# Nanobody replacements against a Weissella reductase

The target was a reductase from Weissella, possibly a single domain of it.

Target sequence: MLIIVRKDQSKIVMGLLSYSPNLPDILAVQREYDWYQSDDNRDILLWRDENTHHFTVLLGVARVYNSLVIRRIVFSPEVQPKQKLKLGRKIYQALQSQYPDQVIMGSIATQKFVTKWRDMQ

Starting nanobody: QLQLVETGGGLVKPGGSLRLSCVVSGFEYIFFHMAWVRQAPGKELEWVSSILEFFDLRYYEDSVKGRFTISTDNAKNTLYLQMSSLKPEDTAVYYCARSVFGGYKFDYWGQGTQVTVSS

In silico complex, binder last:
Amino acid sequence: MLIIVRKDQSKIVMGLLSYSPNLPDILAVQREYDWYQSDDNRDILLWRDENTHHFTVLLGVARVYNSLVIRRIVFSPEVQPKQKLKLGRKIYQALQSQYPDQVIMGSIATQKFVTKWRDMQ
Amino acid sequence: QLQLVETGGGLVKPGGSLRLSCVVSGFEYIFFHMAWVRQAPGKELEWVSSILEFFDLRYYEDSVKGRFTISTDNAKNTLYLQMSSLKPEDTAVYYCARSVFGGYKFDYWGQGTQVTVSS
């Protein structure tokens, strides 16, 4: 289930962001968090596992024209590598339902994952 | 000098409990992903639990959820793994490790402590 981040969830969000390969320290994590909070066209989304109720995936997204750009994808260590593709496809379907008027796409860094998630075969 | 030193391993009967300790020196562990990783005889390394104290985050491998608890004592620079309801399958050498920020690669390891669960 995709959830838009509330103000009282900043610790879980920044904690998940810290698993990002290109955020080298806590100041970088704080700056990334603030960047999403500074514009209404940017959101941080959390995936809550329906069985455990743990937040297992973070998405950083930005609305640009008619597109929802997935700029960041972070999995918690509780997600097994072999489960990531199936989970990504569920997330993609939830994004389509939540943003029906938007074309879902990746950035240069995320496009290969977004393509795999879109592949229904 | 960066060091991680595990203690608290031993022989325990099934259903028993054990607390592992990892004393950290040479860095501020609260700003790093810290983990417990184990290796059973003849098996590959298996991630058990992680903590990022600064953000109050704790994660567990599926087979240990509800049985193991990762915690810290910041005054002693010590990381703990409280293990309960132990099973023979938990028999392994348990390592404390530091993960590099933003990845799952571990750059510093302790020497390990043996946990043996048997009748």
């Amino acid at each position: 289930m995709l959830i838009i981040v509330r103000k009282d969830q900043s610790k879980i969000v920044m904690g998940l962001l810290s698993y990002s390969p290109n955020l080298p320290d806590i100041l970088a994590v704080q700056r990334e968090y603030d960047w999403y909070q500074s514009d209404d066209n940017r959101d941080i989304l959390l995936w809550r596992d329906e069985n455990t109720h743990h937040f297992t995936v973070l998405l950083g997204v930005a609305r640009v024209y008619n597109s929802l750009v997935i700029r960041r994808i972070v999995f918690s260590p509780e997600v097994q590598p072999k489960q990531k593709l199936k989970l990504g496809r569920k997330i993609y379907q939830a994004l389509q339902s939540q943003y029906p008027d938007q074309v879902i796409m990746g950035s240069i860094a995320t496009q290969k994952f977004v393509t795999k998630w879109r592949d229904m075969q | 000098q960066l060091q991680l030193v595990e203690t608290g391993g031993g022989l325990v009967k099934p259903g028993g409990s054990l607390r592992l300790s990892c004393v950290v020196s040479g860095f501020e562990y609260i700003f790093f992903h810290m983990a417990w990783v184990r290796q059973a005889p003849g098996k590959e390394l298996e991630w058990v639990s992680s903590i990022l104290e600064f953000f109050d985050l704790r994660y567990y491998e599926d087979s240990v959820k509800g049985r193991f608890t990762i915690s810290t004592d910041n005054a002693k620079n010590t990381l703990y793994l409280q293990m309960s309801s132990l099973k023979p399958e938990d028999t392994a050498v348990y390592y404390c490790a530091r993960s590099v920020f933003g990845g799952y690669k571990f750059d510093y390891w302790g020497q390990g402590t043996q946990v043996t669960v048997s009748s």

The site spanned the target's helices and connecting loop from K11 to Q30, along with a patch around P77 and E78. Numbering runs sequentially along each chain and follows no antibody scheme. All structures and binding outcomes were computed, and none was measured.

## Round 1: Y104F

Binder Y104, in CDR3, lay against target Y19 and P77 and hydrogen-bonded to the F75 backbone. Computed against the starting design, Y104F was about flat for binding and was not kept. Phenylalanine preserved the packing without the hydrogen bond, suggesting that the hydroxyl added little.

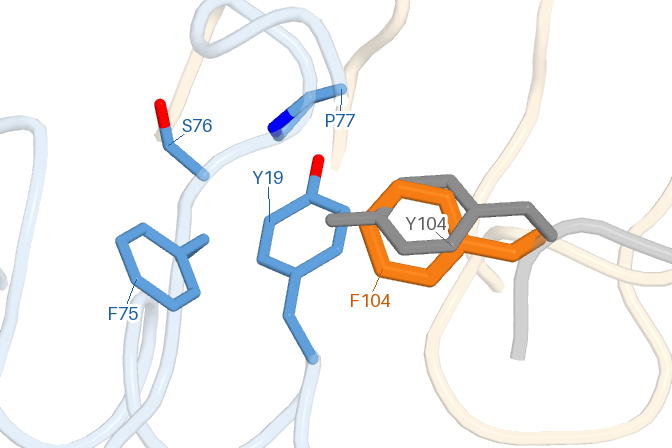
Y104F near target Y19, F75 and P77, with the old side chain gray, the new one orange and target residues blue. Dashes in these pictures mark polar contacts in a single prediction; only those that persist from model to model count as bonds in the text.

## Round 2: L52V

Binder L52, in CDR2, grazed target G15 and S18. Swapped in, L52V boosted predicted binding, and the variant became the running best. Valine lightly touched target S18 and Y19, while binder H33 lost its hydrogen bond to Y19. The shorter side chain may have fitted better beside the helix, though the contacts did not explain the gain.

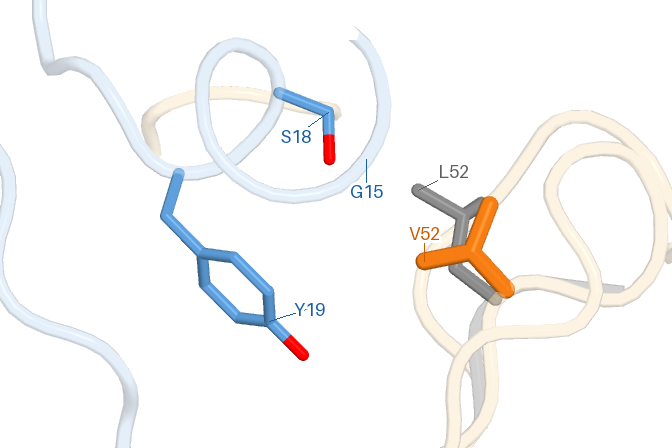
L52V beside target G15, S18 and Y19.

## Round 3: D56E

Binder D56, in CDR2, had no lasting contact with the target. For the D56E variant, predicted affinity stayed about level, so aspartate remained. The longer glutamate formed a salt bridge with target K11, perhaps too exposed to water to add much.

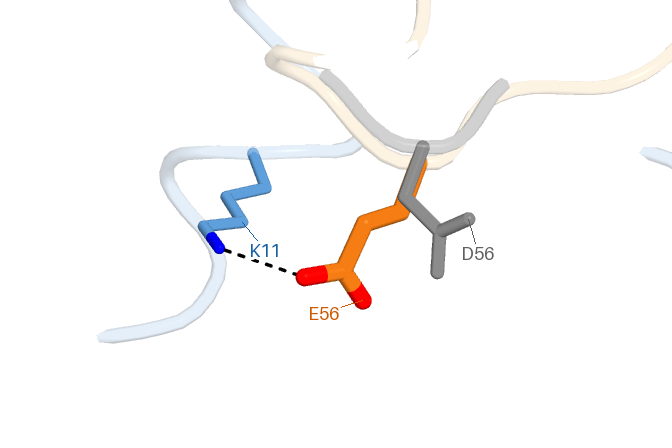
D56E with target K11.

## Round 4: S50M+F54Q

In the binder's CDR2, S50 brushed target Y19 and F54 rested on target I26. S50M+F54Q was computed to be strongly negative for binding. The variant could not be placed reliably on the target. Crowding at position 50 or loss of the ring at 54 could have been responsible.

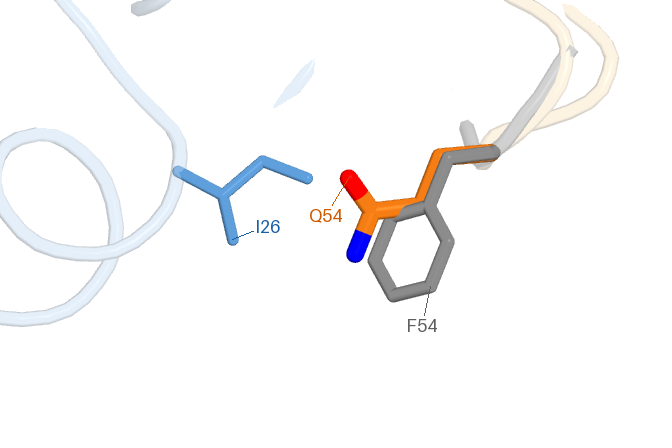
F54Q near target I26, with the variant laid onto the earlier design's pose.

## Round 5: F31D+L57M

Binder F31, in CDR1, contacted target I26, and L57, in CDR2, sat against target G15. Together, F31D+L57M greatly boosted predicted binding, and both were carried forward with V52.

Aspartate only skimmed I26, whereas methionine stretched across target K11, I12 and G15. Binder V52, F55 and K65 gained packing against target Y19, V29 and H54, respectively, although binder Y59 left target S76. A flexible chain along the helix and a polar residue at the rim may both have helped, but neither was tested alone.

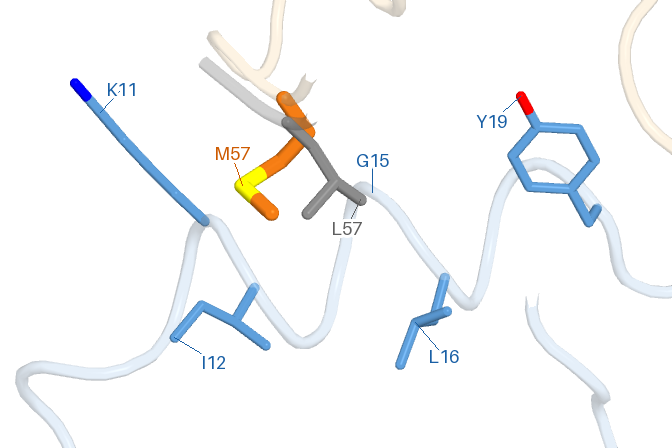
L57M beside target K11, I12, G15, L16 and Y19.

## Round 6: G102R

Binder G102, in CDR3, shared a backbone-to-backbone hydrogen bond with target S18. With G102R, expected affinity fell far below that of the running best. Arginine reached target P21 and P24, but the backbone bond disappeared. Glycine probably allowed a close approach or loop shape that a large side chain prevented.

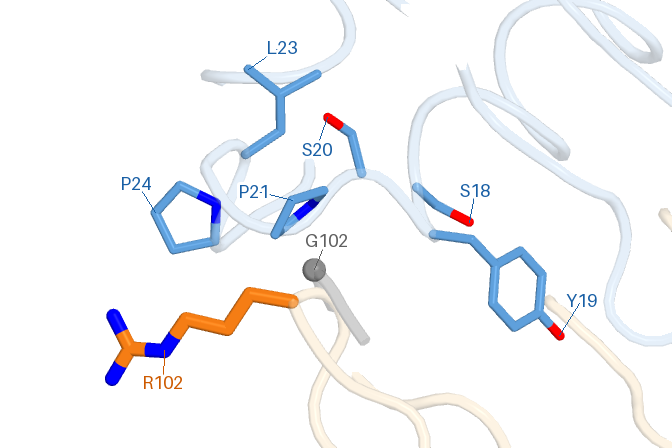
G102R near target S18, P21 and P24.

## Round 7: H33Q

Binder H33, in CDR1, pressed against target S18 and Y19 and hydrogen-bonded to the side chain and backbone of S18. The computed effect of H33Q on binding was negative. Glutamine kept those bonds and the Y19 contact but no longer packed against S18, so shape may have mattered more than hydrogen bonding.

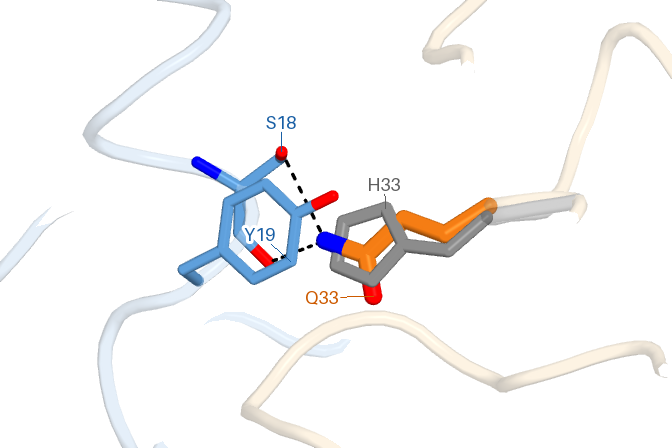
H33Q beside target S18 and Y19.

## Round 8: S50W

Binder S50 made only glancing contact with target Y19. Introduced into the running best, S50W severely impaired predicted binding. No dependable arrangement of the complex emerged. As methionine had also been part of a poor variant, this position probably had little room for bulk.

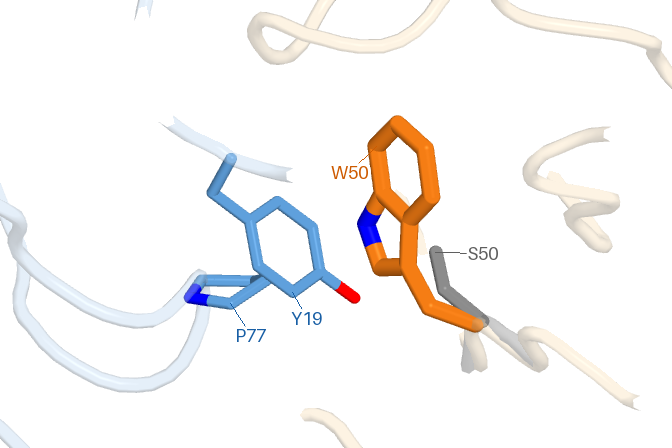
S50W with target Y19 and P77.

## Round 9: H33Y

Tyrosine replaced binder H33, which bonded to target S18 and leaned on Y19. Modelled affinity dropped sharply, and the binder's position became uncertain. The larger ring may not have fitted against the helix, but there were no reliable contacts to confirm this.

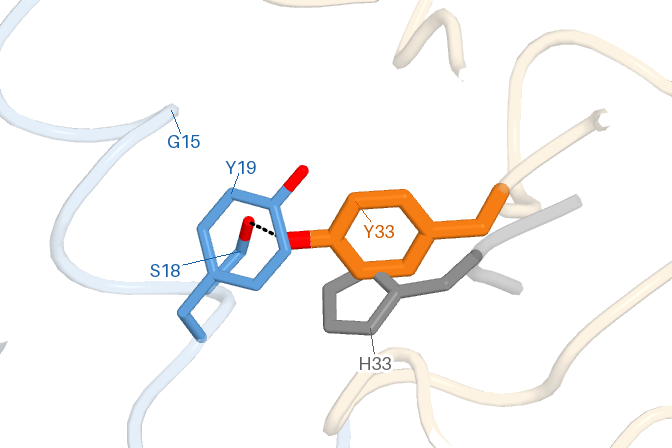
H33Y near target G15, S18 and Y19.

## Round 10: F55T+G102F

Binder F55, in CDR2, covered target M14, G15 and V29, while G102 bonded to the target's S18 backbone. Computed against the running best, F55T+G102F was strongly unfavorable for binding. Threonine kept M14 and G15 but lost V29, and F102 traded the backbone bond for contact with target P21. The second change echoed G102R, though either replacement could have contributed.

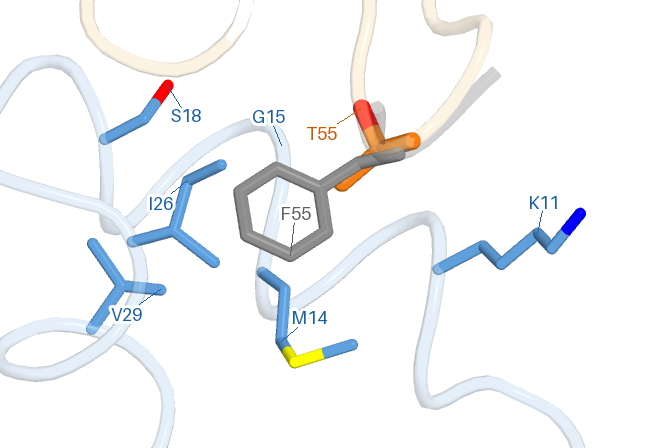
F55T beside target M14, G15 and V29.

## Round 11: F101R

Binder F101, in CDR3, nestled among target S18, P24, D25, I26 and V29. Swapping in F101R greatly weakened predicted binding. Arginine retained only P24, binder G102 lost its bond to S18, and binder M57 left target G15. A flexible, charged chain apparently could not fill this largely nonpolar patch as the ring had.

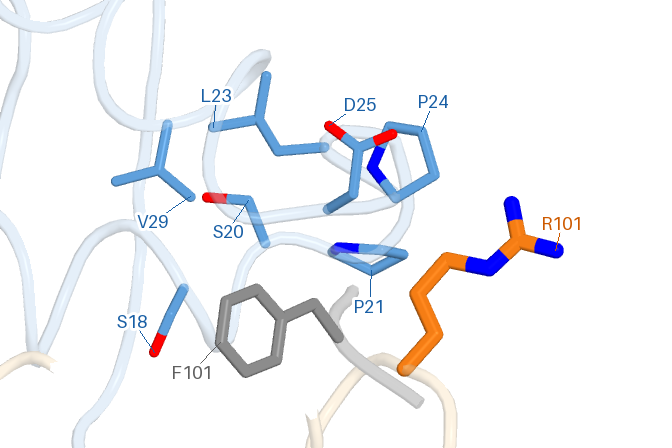
F101R among target S18, P24, D25 and V29.

## Round 12: F54L

Binder F54 lay against target I26. For the F54L variant, predicted affinity fell. Leucine still touched I26, and binder F55 gained contact with it, but binder F101 lost I26 and M57 lost target G15. The ring may have helped seat its neighbors in a way that hydrophobicity alone did not.

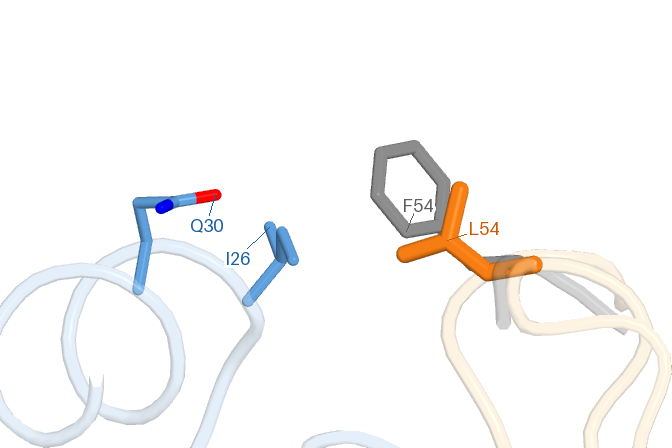
F54L near target I26 and Q30.

## Round 13: F55L+Y104F

Binder F55 contacted target M14, G15 and V29, and Y104 met target Y19, P77 and the F75 backbone. F55L+Y104F came out negative for computed binding. Leucine touched M14 and I26, F104 kept only P77, and binder H33 lost its bond to the target's S18 backbone. Y104F had been neutral in the starting design, which made F55L the likelier cause, perhaps because a flat ring covered the helix at G15 better.

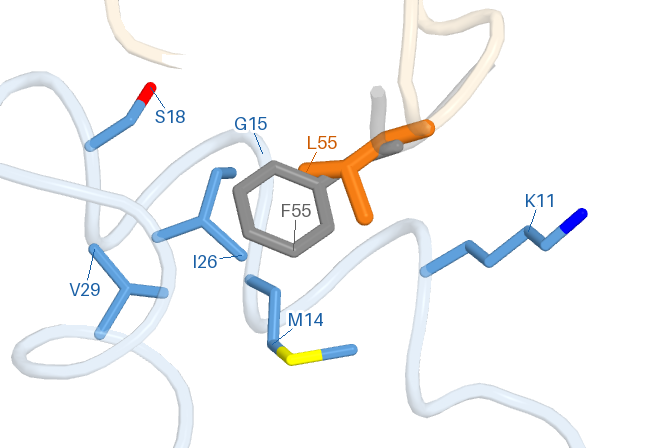
F55L beside target M14, G15, I26 and V29.

## Round 14: H33I+Y104I

Binder H33 and Y104 both touched target Y19 and hydrogen-bonded to target S18 and F75, respectively. Placed in the running best, H33I+Y104I left predicted binding essentially unaltered and was not adopted.

I33 rested on Y19, and I104 moved to target P21. Binder S50 gained a hydrogen bond to Y19, and binder D56 a salt bridge with target K11. These may have offset the lost bonds, which appeared dispensable in this combination.

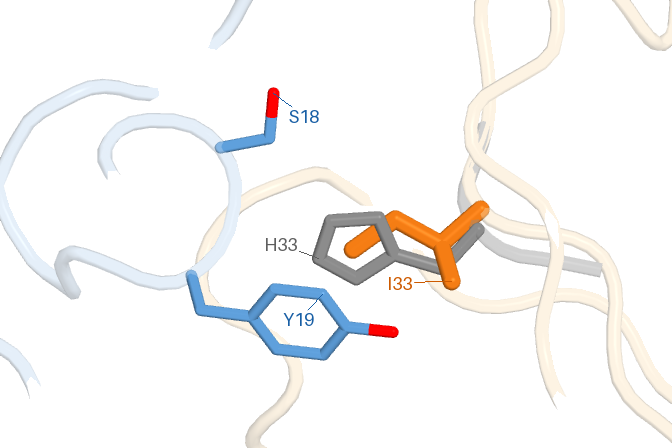
H33I with target S18 and Y19.

## Round 15: Y59H

Binder Y59, in CDR2, spanned target L16, Y19, P77 and E78. With Y59H, expected affinity fell steeply. Histidine added a hydrogen bond to Y19 but lost L16, and binder H33, V52 and M57 also gave up contacts along the helix. The longer tyrosine probably bridged the helix and the P77 loop more effectively.

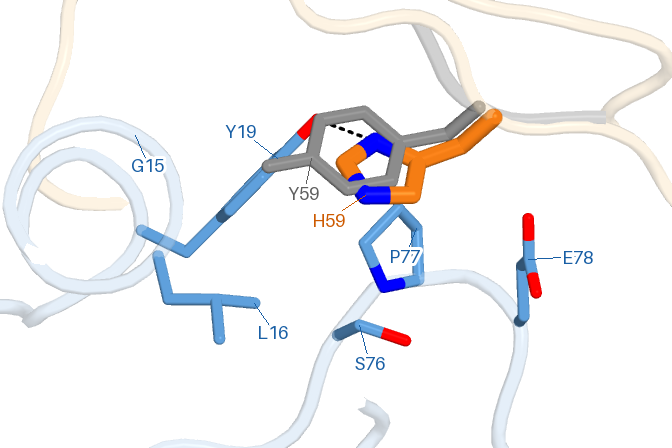
Y59H among target L16, Y19, P77 and E78.

## Round 16: F101P+Y104E

Binder F101 occupied the patch around target P24, I26 and V29, while Y104 lay on target Y19 and P77. The computed outcome of F101P+Y104E was negative for binding. Proline reached only P24, glutamate found no stable partner, and binder G102 lost its bond to target S18. Removing both aromatic rings probably loosened CDR3.

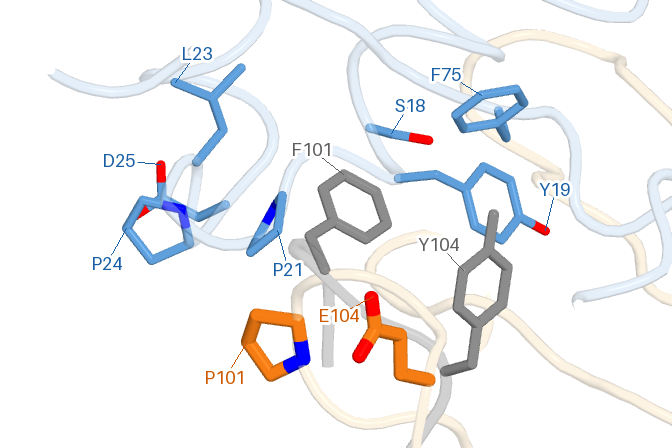
F101P+Y104E near target S18, Y19, P24 and F75.

## Round 17: F54Y+F101P

Binder F54 and F101 both met target I26, with F101 also reaching S18, P24, D25 and V29. Swapped into the running best, F54Y+F101P badly impaired modelled binding. Tyrosine kept I26, but proline again held only P24, and the backbone bond of binder G102 vanished. This pointed toward position 101, although a cost from the added hydroxyl could not be excluded.

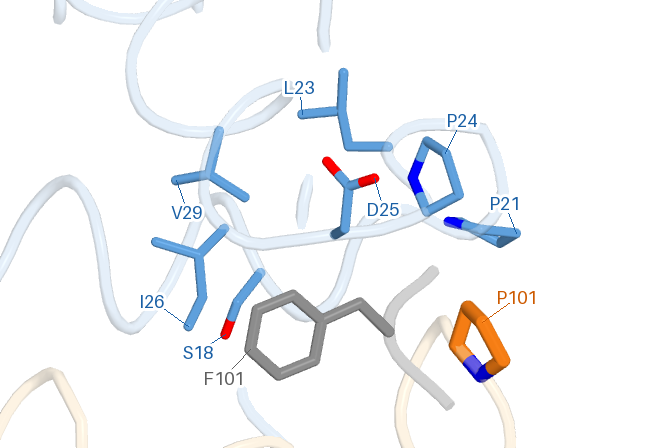
F101P beside target S18, P24, I26 and V29.

## Round 18: D31V

Binder D31 scarcely reached target I26. For the D31V variant, predicted affinity fell far below that of the running best. Valine packed against I26, so the contacts did not explain the loss. The position may have favored a charged or water-facing side chain, consistent with the earlier gain when F31D accompanied L57M.

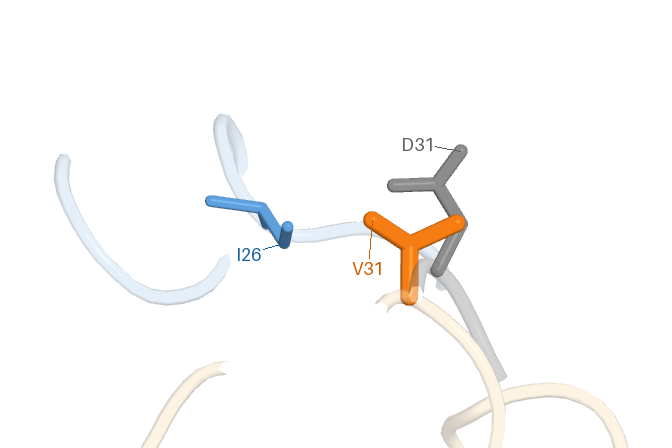
D31V near target I26.

## The final design: F31D+L52V+L57M

The overall best combined the replacements from rounds 2 and 5. It had a confidently modelled interface and was predicted to bind far better than the starting nanobody.

Final sequence: QLQLVETGGGLVKPGGSLRLSCVVSGFEYIDFHMAWVRQAPGKELEWVSSIVEFFDMRYYEDSVKGRFTISTDNAKNTLYLQMSSLKPEDTAVYYCARSVFGGYKFDYWGQGTQVTVSS

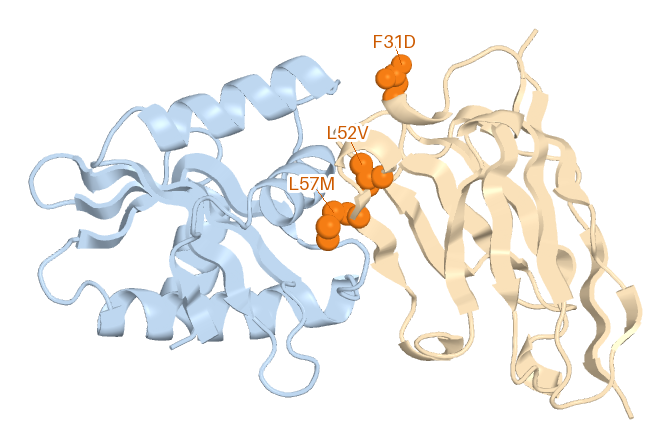
The final complex, with the target pale blue, the binder pale orange and the F31D+L52V+L57M side chains as orange spheres.

## What this target wanted from a binder

The predictions favored aromatic rings across the site: binder F54 on target I26, F55 over M14, G15 and V29, F101 beside P24 and I26, and Y59 between L16 and P77. Valine suited binder position 52, and methionine at 57 did well alongside aspartate at 31. Framework residues W47, Y60 and K65 engaged target E78 but were never varied.

Near target S18 and Y19, the predictions favored a small serine at binder position 50, glycine at 102 and histidine at 33, although isoleucines at 33 and 104 together did about as well. Position 104 also tolerated phenylalanine in the starting design. The changes to avoid, on these predictions, were bulk at 50 or 102, glutamine or tyrosine at 33, valine at 31, and giving up the native rings at 54, 55, 59 or 101, even for a new hydrogen bond.